# Designing a minibinder against a DJ-1/PfpI domain protein

The target was a DJ-1/PfpI domain-containing protein from Actinomycetes, and the sequence shown may be one domain of it.

Target sequence: MSLTGRTIAVLAGEGYQELELWYPVLRAREAGADVAVVTSAPSGVDSHLGYPLIPVGQDTEPSRFDAVVVAGTVTGVPALSDAQTALLRAAEADAKPIYTIGTAGEIAAAGARRFASADALPELMRALVSDLSQ

The site centred on a helix bearing the hydrophobic and aromatic residues L19, W22, Y23 and L26, and the charged residues E18, R27, R29 and E30. A second helical segment, A118 to P122, and strand residues including Y51 and L53 flanked it.

The starting design was a helical minibinder of 69 residues: MSEIERAKEYLKNPENRELAREALEELERFEETGDIEALQNFIYLYFGIAKQGGFSPMISDRVFFRIDQ

Backbone model:
């Protein structure tokens, strides 16, 4: 299955759940997608286990993304930055796919597909590929 | 030396290739069984390999997933 030519935003907050962030990132990239990880702090965030994620040199203009994936945290609903919220609202306005995993499912997002736990991540990826193949 | 070249050089060492294979086996086990612990093992190994080899986990997916080719 292929995501070649597609651009995916993956949103991460402080204390992000490593499994919920890295699995979609790595599998989307393997499928050929351009993946931008958009952190709540521009300087980066740490995972729930303290692993830093520091994005650099990314174009985060909301209109460039074909889909948005929102990773959860182990402690609660992710606190989205203004930039992350803008990406989510632009995806809603353009009827682009939005996927949430774990605690991110409590974020209000029209039409979002919710996946409850890490064992559903392969299903999330299959849905993403299917939705963007249309 | 580019990050891709560093990753390829790191994986010329048979012990490092075996660690990468072990990580891929855990990822495959997760996808076949749904065992979340296998996904945790994959992430731990994957990040350890990238750190030890001096390359970003964001680029190692193409080199890492092709170690047997």
């Amino acid at each position: 299955m292929s995501l070649t030519g597609r651009t995916i935003a993956v949103l991460a907050g402080e204390g992000y759940q490593e499994l919920e962030l890295w699995y979609p990132v790595l599998r989307a990239r393997e499928a050929g997608a351009d993946v931008a990880v958009v952190t709540s702090a521009p300087s980066g965030v740490d995972s729930h286990l303290g692993y830093p994620l520091i994005p650099v040199g990314q174009d985060t203009e909301p209109s460039r993304f074909d889909a948005v994936v929102v990773a959860g945290t182990v402690t609660g609903v992710p606190a989205l930055s203004d930039a992350q919220t803008a990406l989510l609202r632009a995806a809603e306005a353009d009827a682009k796919p939005i996927y949430t995993i774990g605690t991110a499912g409590e974020i209000a997002a029209a039409g979002a597909r919710r996946f409850a736990s890490a064992d559903a991540l392969p299903e999330l990826m299959r849905a993403l590929v299917s939705d963007l193949s249309q | 030396m580019s990050e891709i070249e560093r990753a390829k050089e790191y994986l010329k060492n048979p012990e490092n290739r075996e660690l990468a294979r072990e990580a891929l086996e855990e990822l495959e086990r997760f996808e076949e069984t749904g065992d979340i612990e296998a996904l945790q093992n994959f992430i731990y190994l994957y990040f350890g390999i990238a750190k030890q080899g001096g390359f970003s986990p964001m680029i190692s997916d193409r080199v890492f997933f092709r170690i047997d080719q």

All structures and binding effects described here were predicted by computer, not measured in a laboratory. Each variant was made from, and compared with, the best design so far, called the reference. Edits always refer to binder residues.

## F30T, Q40I, Y46M and F47V

In the starting design, F30 lay against the target's Y23, D119 and P122, while Q40, Y46 and F47 met its L19, L26 and W22, respectively. Predicted binding was greatly reduced, and the variant could not be docked reliably. Removing three aromatic rings together probably stripped away too much packing surface.

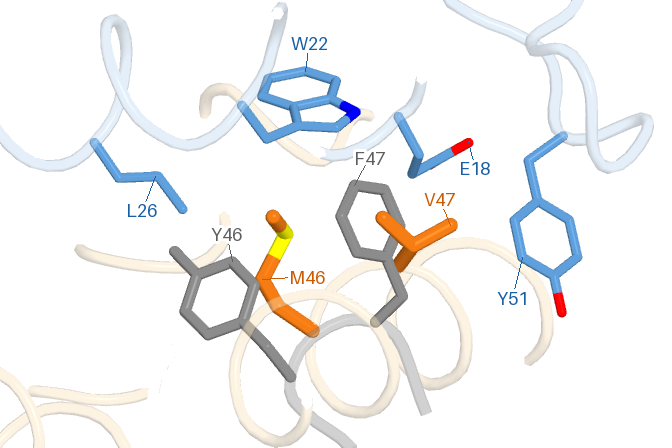
F47V and Y46M near target E18, W22, L26 and Y51, with old side chains gray, new ones orange and target residues blue. Each close-up shows one of several predicted models, with close polar atoms joined by dashes; the text counts only contacts that most of the models share.

## I36V and S60G

I36 packed against the target's A118 and D119, whereas S60 had no lasting contact. The pair improved predicted binding and became the reference. V36 kept both partners and G60 stayed off the target, but binder P57 now reached target W22, and binder F65 reached target L26. The binder may have settled closer, though neither edit can take sole credit.

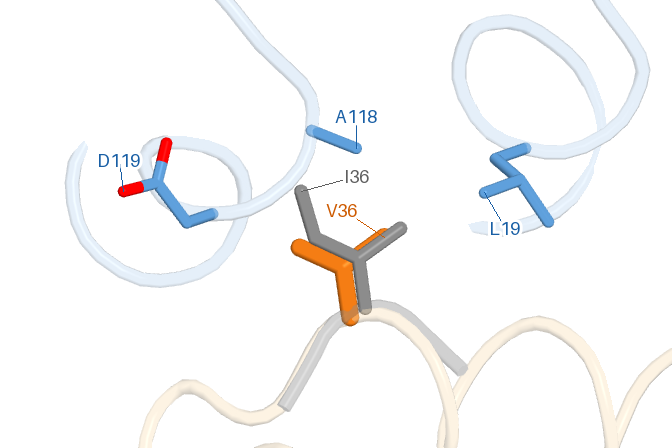
I36V beside target L19, A118 and D119.

## P57L and D61H

The loop residue P57 rested on target W22, and D61 formed a salt bridge with target R29. Predicted binding was reduced. The binder shifted, neither new residue held a contact, and binder M58 lost both its packing on W22 and its backbone hydrogen bond to R29. Proline's rigidity and aspartate's charge may both have helped position this loop.

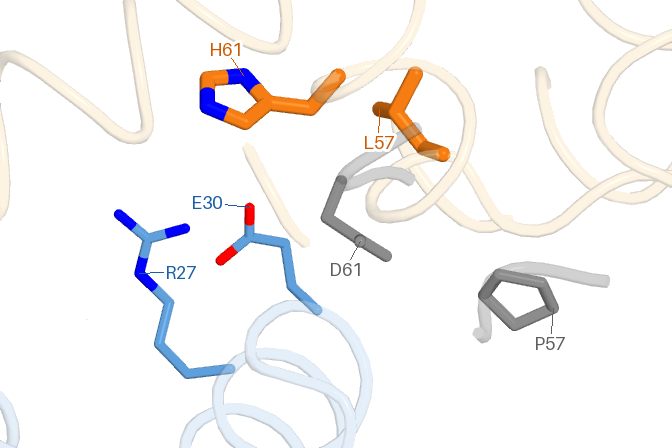
D61H and P57L with target R27 and E30, the old binder overlaid on the new pose.

## L39E and F47V

L39 sat against the target's L19 and Y23, and F47 against its W22 and Y51. These edits sharply reduced predicted binding, leaving no dependable model of the complex. Burying a carboxylate among hydrophobic groups is costly, and valine probably could not span the space that phenylalanine had filled.

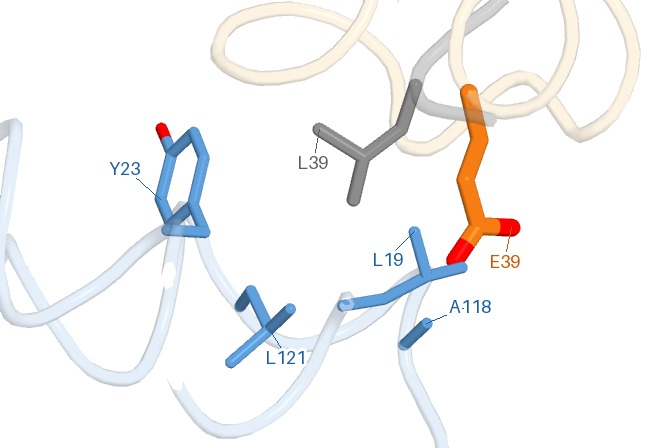
L39E near target L19, Y23, A118 and L121, the variant overlaid on the earlier pose.

## V36Y and M58L

V36 touched the target's A118 and D119. M58 packed on target W22 and V25, and its backbone hydrogen-bonded to R29. Predicted binding was much reduced, and the binder's placement became uncertain. Tyrosine may have been too bulky for position 36, while methionine to leucine was the milder change.

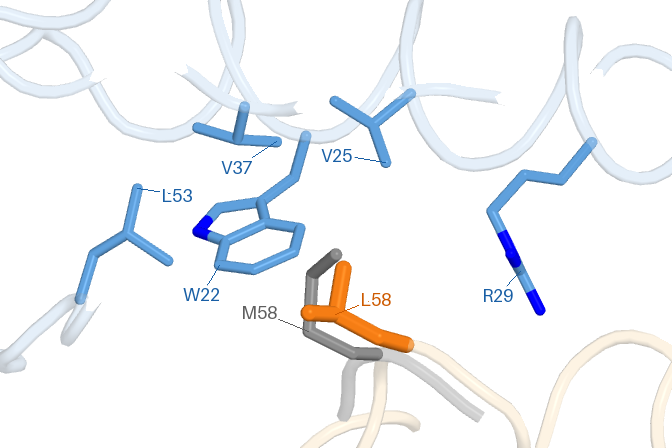
M58L among target W22, V25, R29, V37 and L53.

## V36K, I43A, F47Q and M58D

All four old side chains were nonpolar: V36 met target A118 and D119, I43 met L19, F47 met W22 and Y51, and M58 met W22 and V25. The result was a large reduction in predicted binding, with no credible docking. Making three of them polar and truncating the fourth likely dismantled much of the hydrophobic interface.

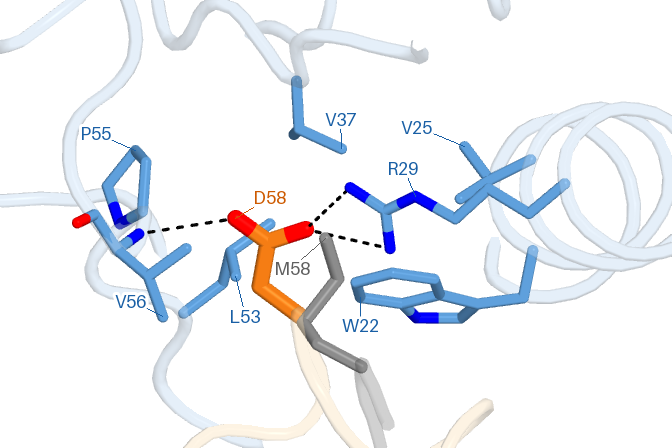
M58D near target W22, V25, R29, L53 and V56.

## E31Q and F42M

E31 packed on and hydrogen-bonded to target Y23, and formed a salt bridge with target R27. F42 lay on target L26. Predicted binding was strongly reduced. In a shifted pose, Q31 made a backbone hydrogen bond to R27 and touched target E30, but the salt bridge was gone and M42 had no stable partner. Losing the charge, the ring or both may have let the binder slide.

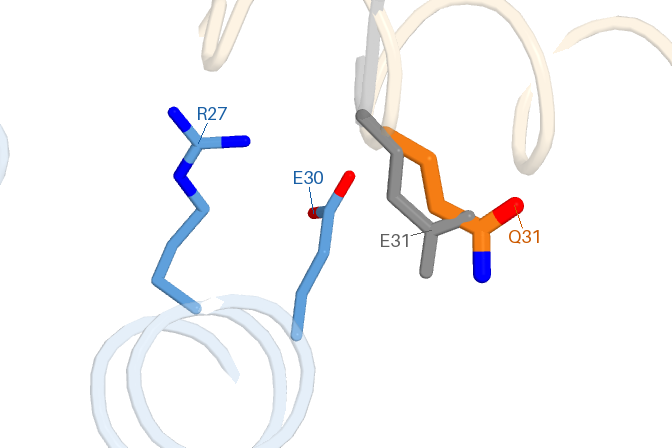
E31Q with target R27 and E30, the old binder overlaid on the new pose.

## E31D, I43L, Y44K and M58L

E31 engaged the target's Y23 and R27, I43 touched its L19, and M58 contacted its W22, V25 and R29. Y44 made no steady contact. Predicted binding was greatly improved, and this variant became the reference.

D31 preserved the hydrogen bond and salt bridge, while K44 stayed off the target. L43 reached target E18 and W22 as well as L19, suggesting that leucine's branching fitted better than isoleucine's. L58 packed on target W22 and L53 and kept the backbone bond, and binder F30 gained target L121. No edit was isolated, but the presence of M58L here points to V36Y as the likelier problem in their earlier pairing.

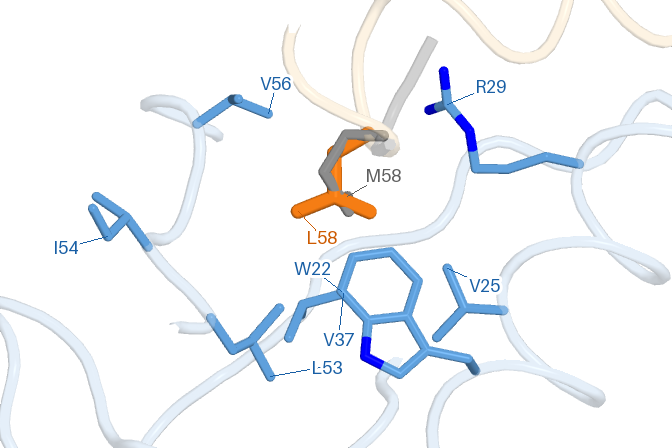
M58L surrounded by target W22, V25, R29, L53 and V56.

## Q40K and I59V

Q40 leaned on target L19, and the loop residue I59 had no consistent partner. With these edits predicted binding was improved, and both were carried forward into a new reference. K40 still lay against L19, presumably through its hydrocarbon stem, and V59 grazed target R29, while binder D61 lost its packing against R29. These small contact changes do not explain the gain.

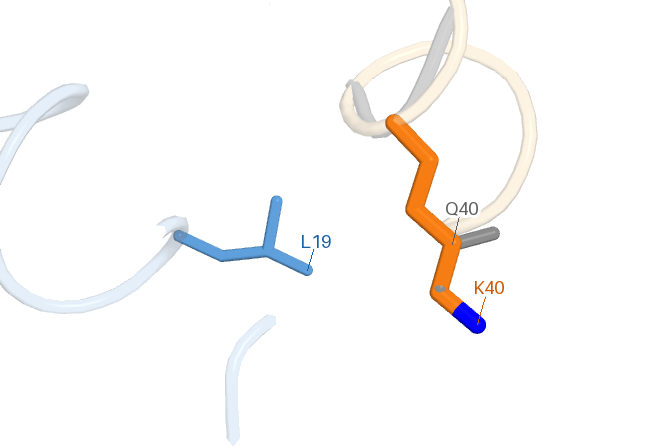
Q40K next to target L19.

## K40N, F47I, P57M and L58A

K40 touched target L19. F47, P57 and L58 clustered around target W22, with F47 and P57 also on Y51. Predicted binding was reduced by a wide margin, and no trustworthy pose emerged. Changing three neighbours of the tryptophan at once probably broke up the enclosure around its ring.

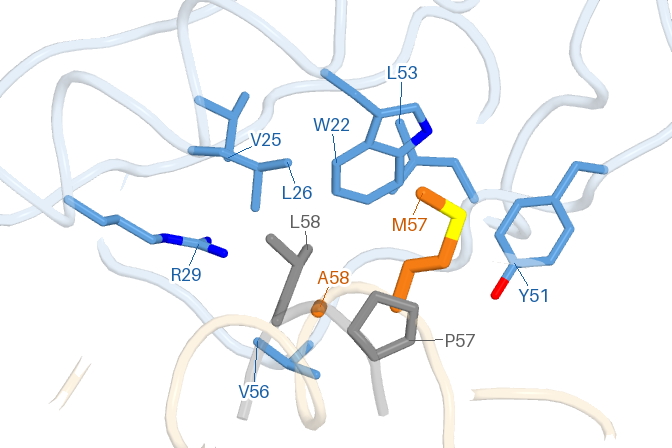
L58A and P57M near target W22, V25, Y51 and L53.

## D31A, V36I, L43I and R66F

D31 bonded to the target's Y23 and R27, V36 met its A118 and D119, L43 met its E18, L19 and W22, and R66 only brushed its E30. A steep reduction in predicted binding followed, without a reliable complex. Both isoleucines had allowed docking in the starting design, so suspicion falls more on the lost carboxylate or the added phenylalanine.

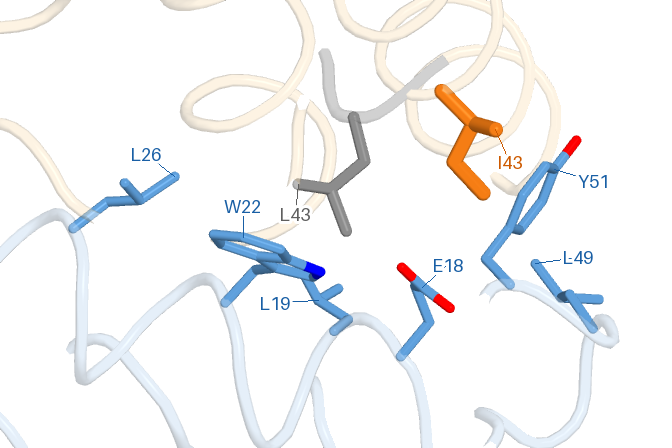
L43I near target E18, L19, W22 and Y51.

## L39I, F42L, R62M and F65L

L39 contacted target L19 and Y23, F42 and F65 shared target L26, and F65 also met E30. R62 skimmed target R29. Predicted binding was markedly reduced. I39 lost Y23, and L65 traded L26 for R29, although L42 kept L26 and M62 packed on R29. Binder F30 and V36 both lost target A118, so new contacts at one end apparently did not repay loosening at the other.

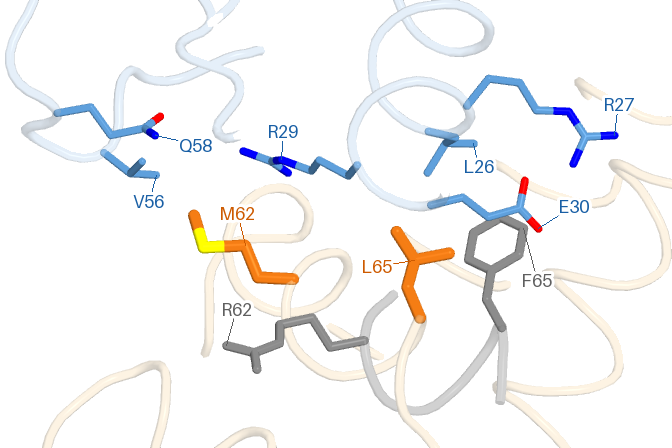
F65L and R62M near target L26, R27, R29 and E30.

## F47M and L58E

F47 lay against target E18, W22 and Y51. L58 packed on target W22 and V56, with its backbone bonded to R29. This combination greatly reduced predicted binding. M47 lost E18, and E58 formed a salt bridge with R29 while binder D61 lost its own. The ion pair had merely moved, probably at the cost of placing a charge in hydrophobic surroundings.

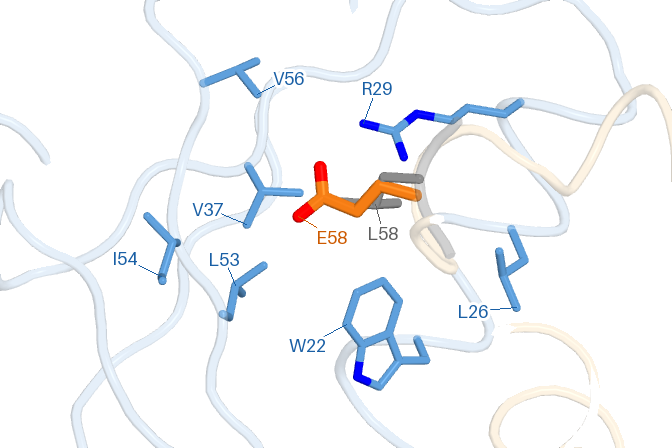
L58E among target W22, R29, V37, L53 and V56.

## L27E and V59F

L27 packed against the target's Y23 and R27, while V59 had only a glancing contact with its R29. Predicted binding was again much reduced. E27 lost that packing and sat near the like-charged target E30, and F59 still only grazed R29. Binder F30 also lost target A118 and D119. Repulsion and lost packing at position 27 offer the likeliest explanation.

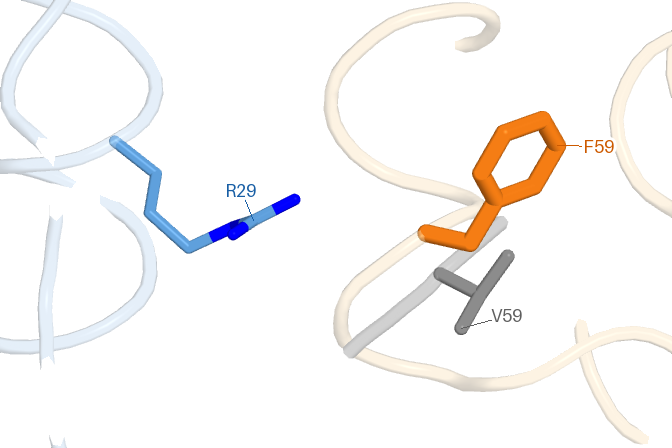
V59F beside target R29.

## L43M and L58D

L43 covered target E18, L19 and W22, and L58 covered W22 and V56. Here predicted binding was heavily reduced. M43 exchanged E18 for Y23, D58 lost V56 but formed a salt bridge with target R29, and binder P57 came off W22. As with glutamate, an ion pair at position 58 seemed a poor substitute for nonpolar packing, though L43M may have contributed.

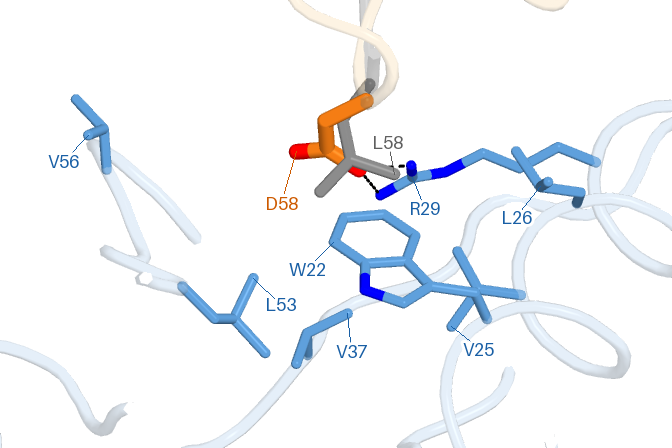
L58D near target W22, V25, R29, L53 and V56.

## F47N and D61N

F47 touched the target's E18, W22 and Y51, while D61 touched its L26 and formed a salt bridge with its R29. The variant showed greatly reduced predicted binding and could not be placed with confidence. Asparagine supplies neither an aromatic face nor a negative charge, so two anchors were probably lost together.

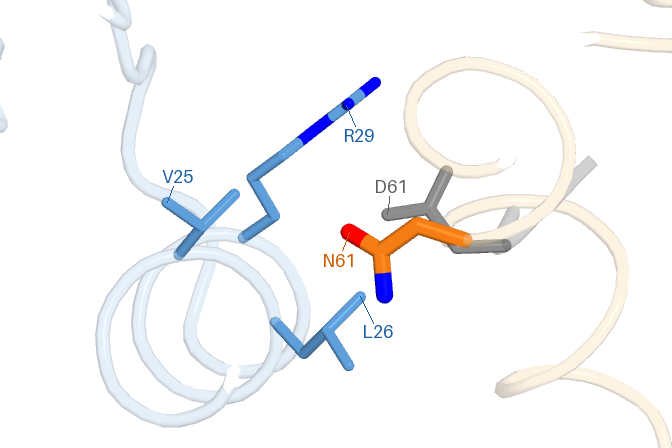
D61N near target V25, L26 and R29.

## The final design

The best design came from the Q40K and I59V variant: MSEIERAKEYLKNPENRELAREALEELERFDETGDVEALKNFLKLYFGIAKQGGFSPLVGDRVFFRIDQ

It carried E31D, I36V, Q40K, I43L, Y44K, M58L, I59V and S60G. Its predicted binding was greatly improved over the start, and its interface was modelled with confidence.

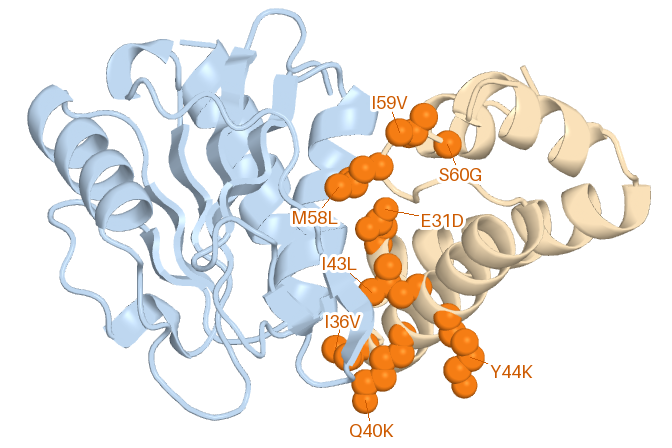
The final complex, with the target pale blue, the binder pale orange and side chains that differ from the start as orange spheres.

## What this target wants from a binder

The predictions favored a broad hydrophobic face. Binder L43, F47, P57 and L58 surrounded target W22. Binder L27, F30 and L39 covered target Y23, and binder F42, Y46 and F65 covered target L26. Compact V36 suited the surface at target A118 and D119, while the long K40 lay on target L19.

They also favored acidic side chains at binder positions 31 and 61, paired with target R27 and R29, and a loop whose backbone at position 58 bonded to R29.

Since edits always came in groups, the lessons for single positions remain inferences. The predictions argued against replacing F47 or the other interface aromatics, neutralizing either acidic anchor, putting a bulky ring at position 36, or introducing acids at 27, 39 or 58, even where a new salt bridge could form.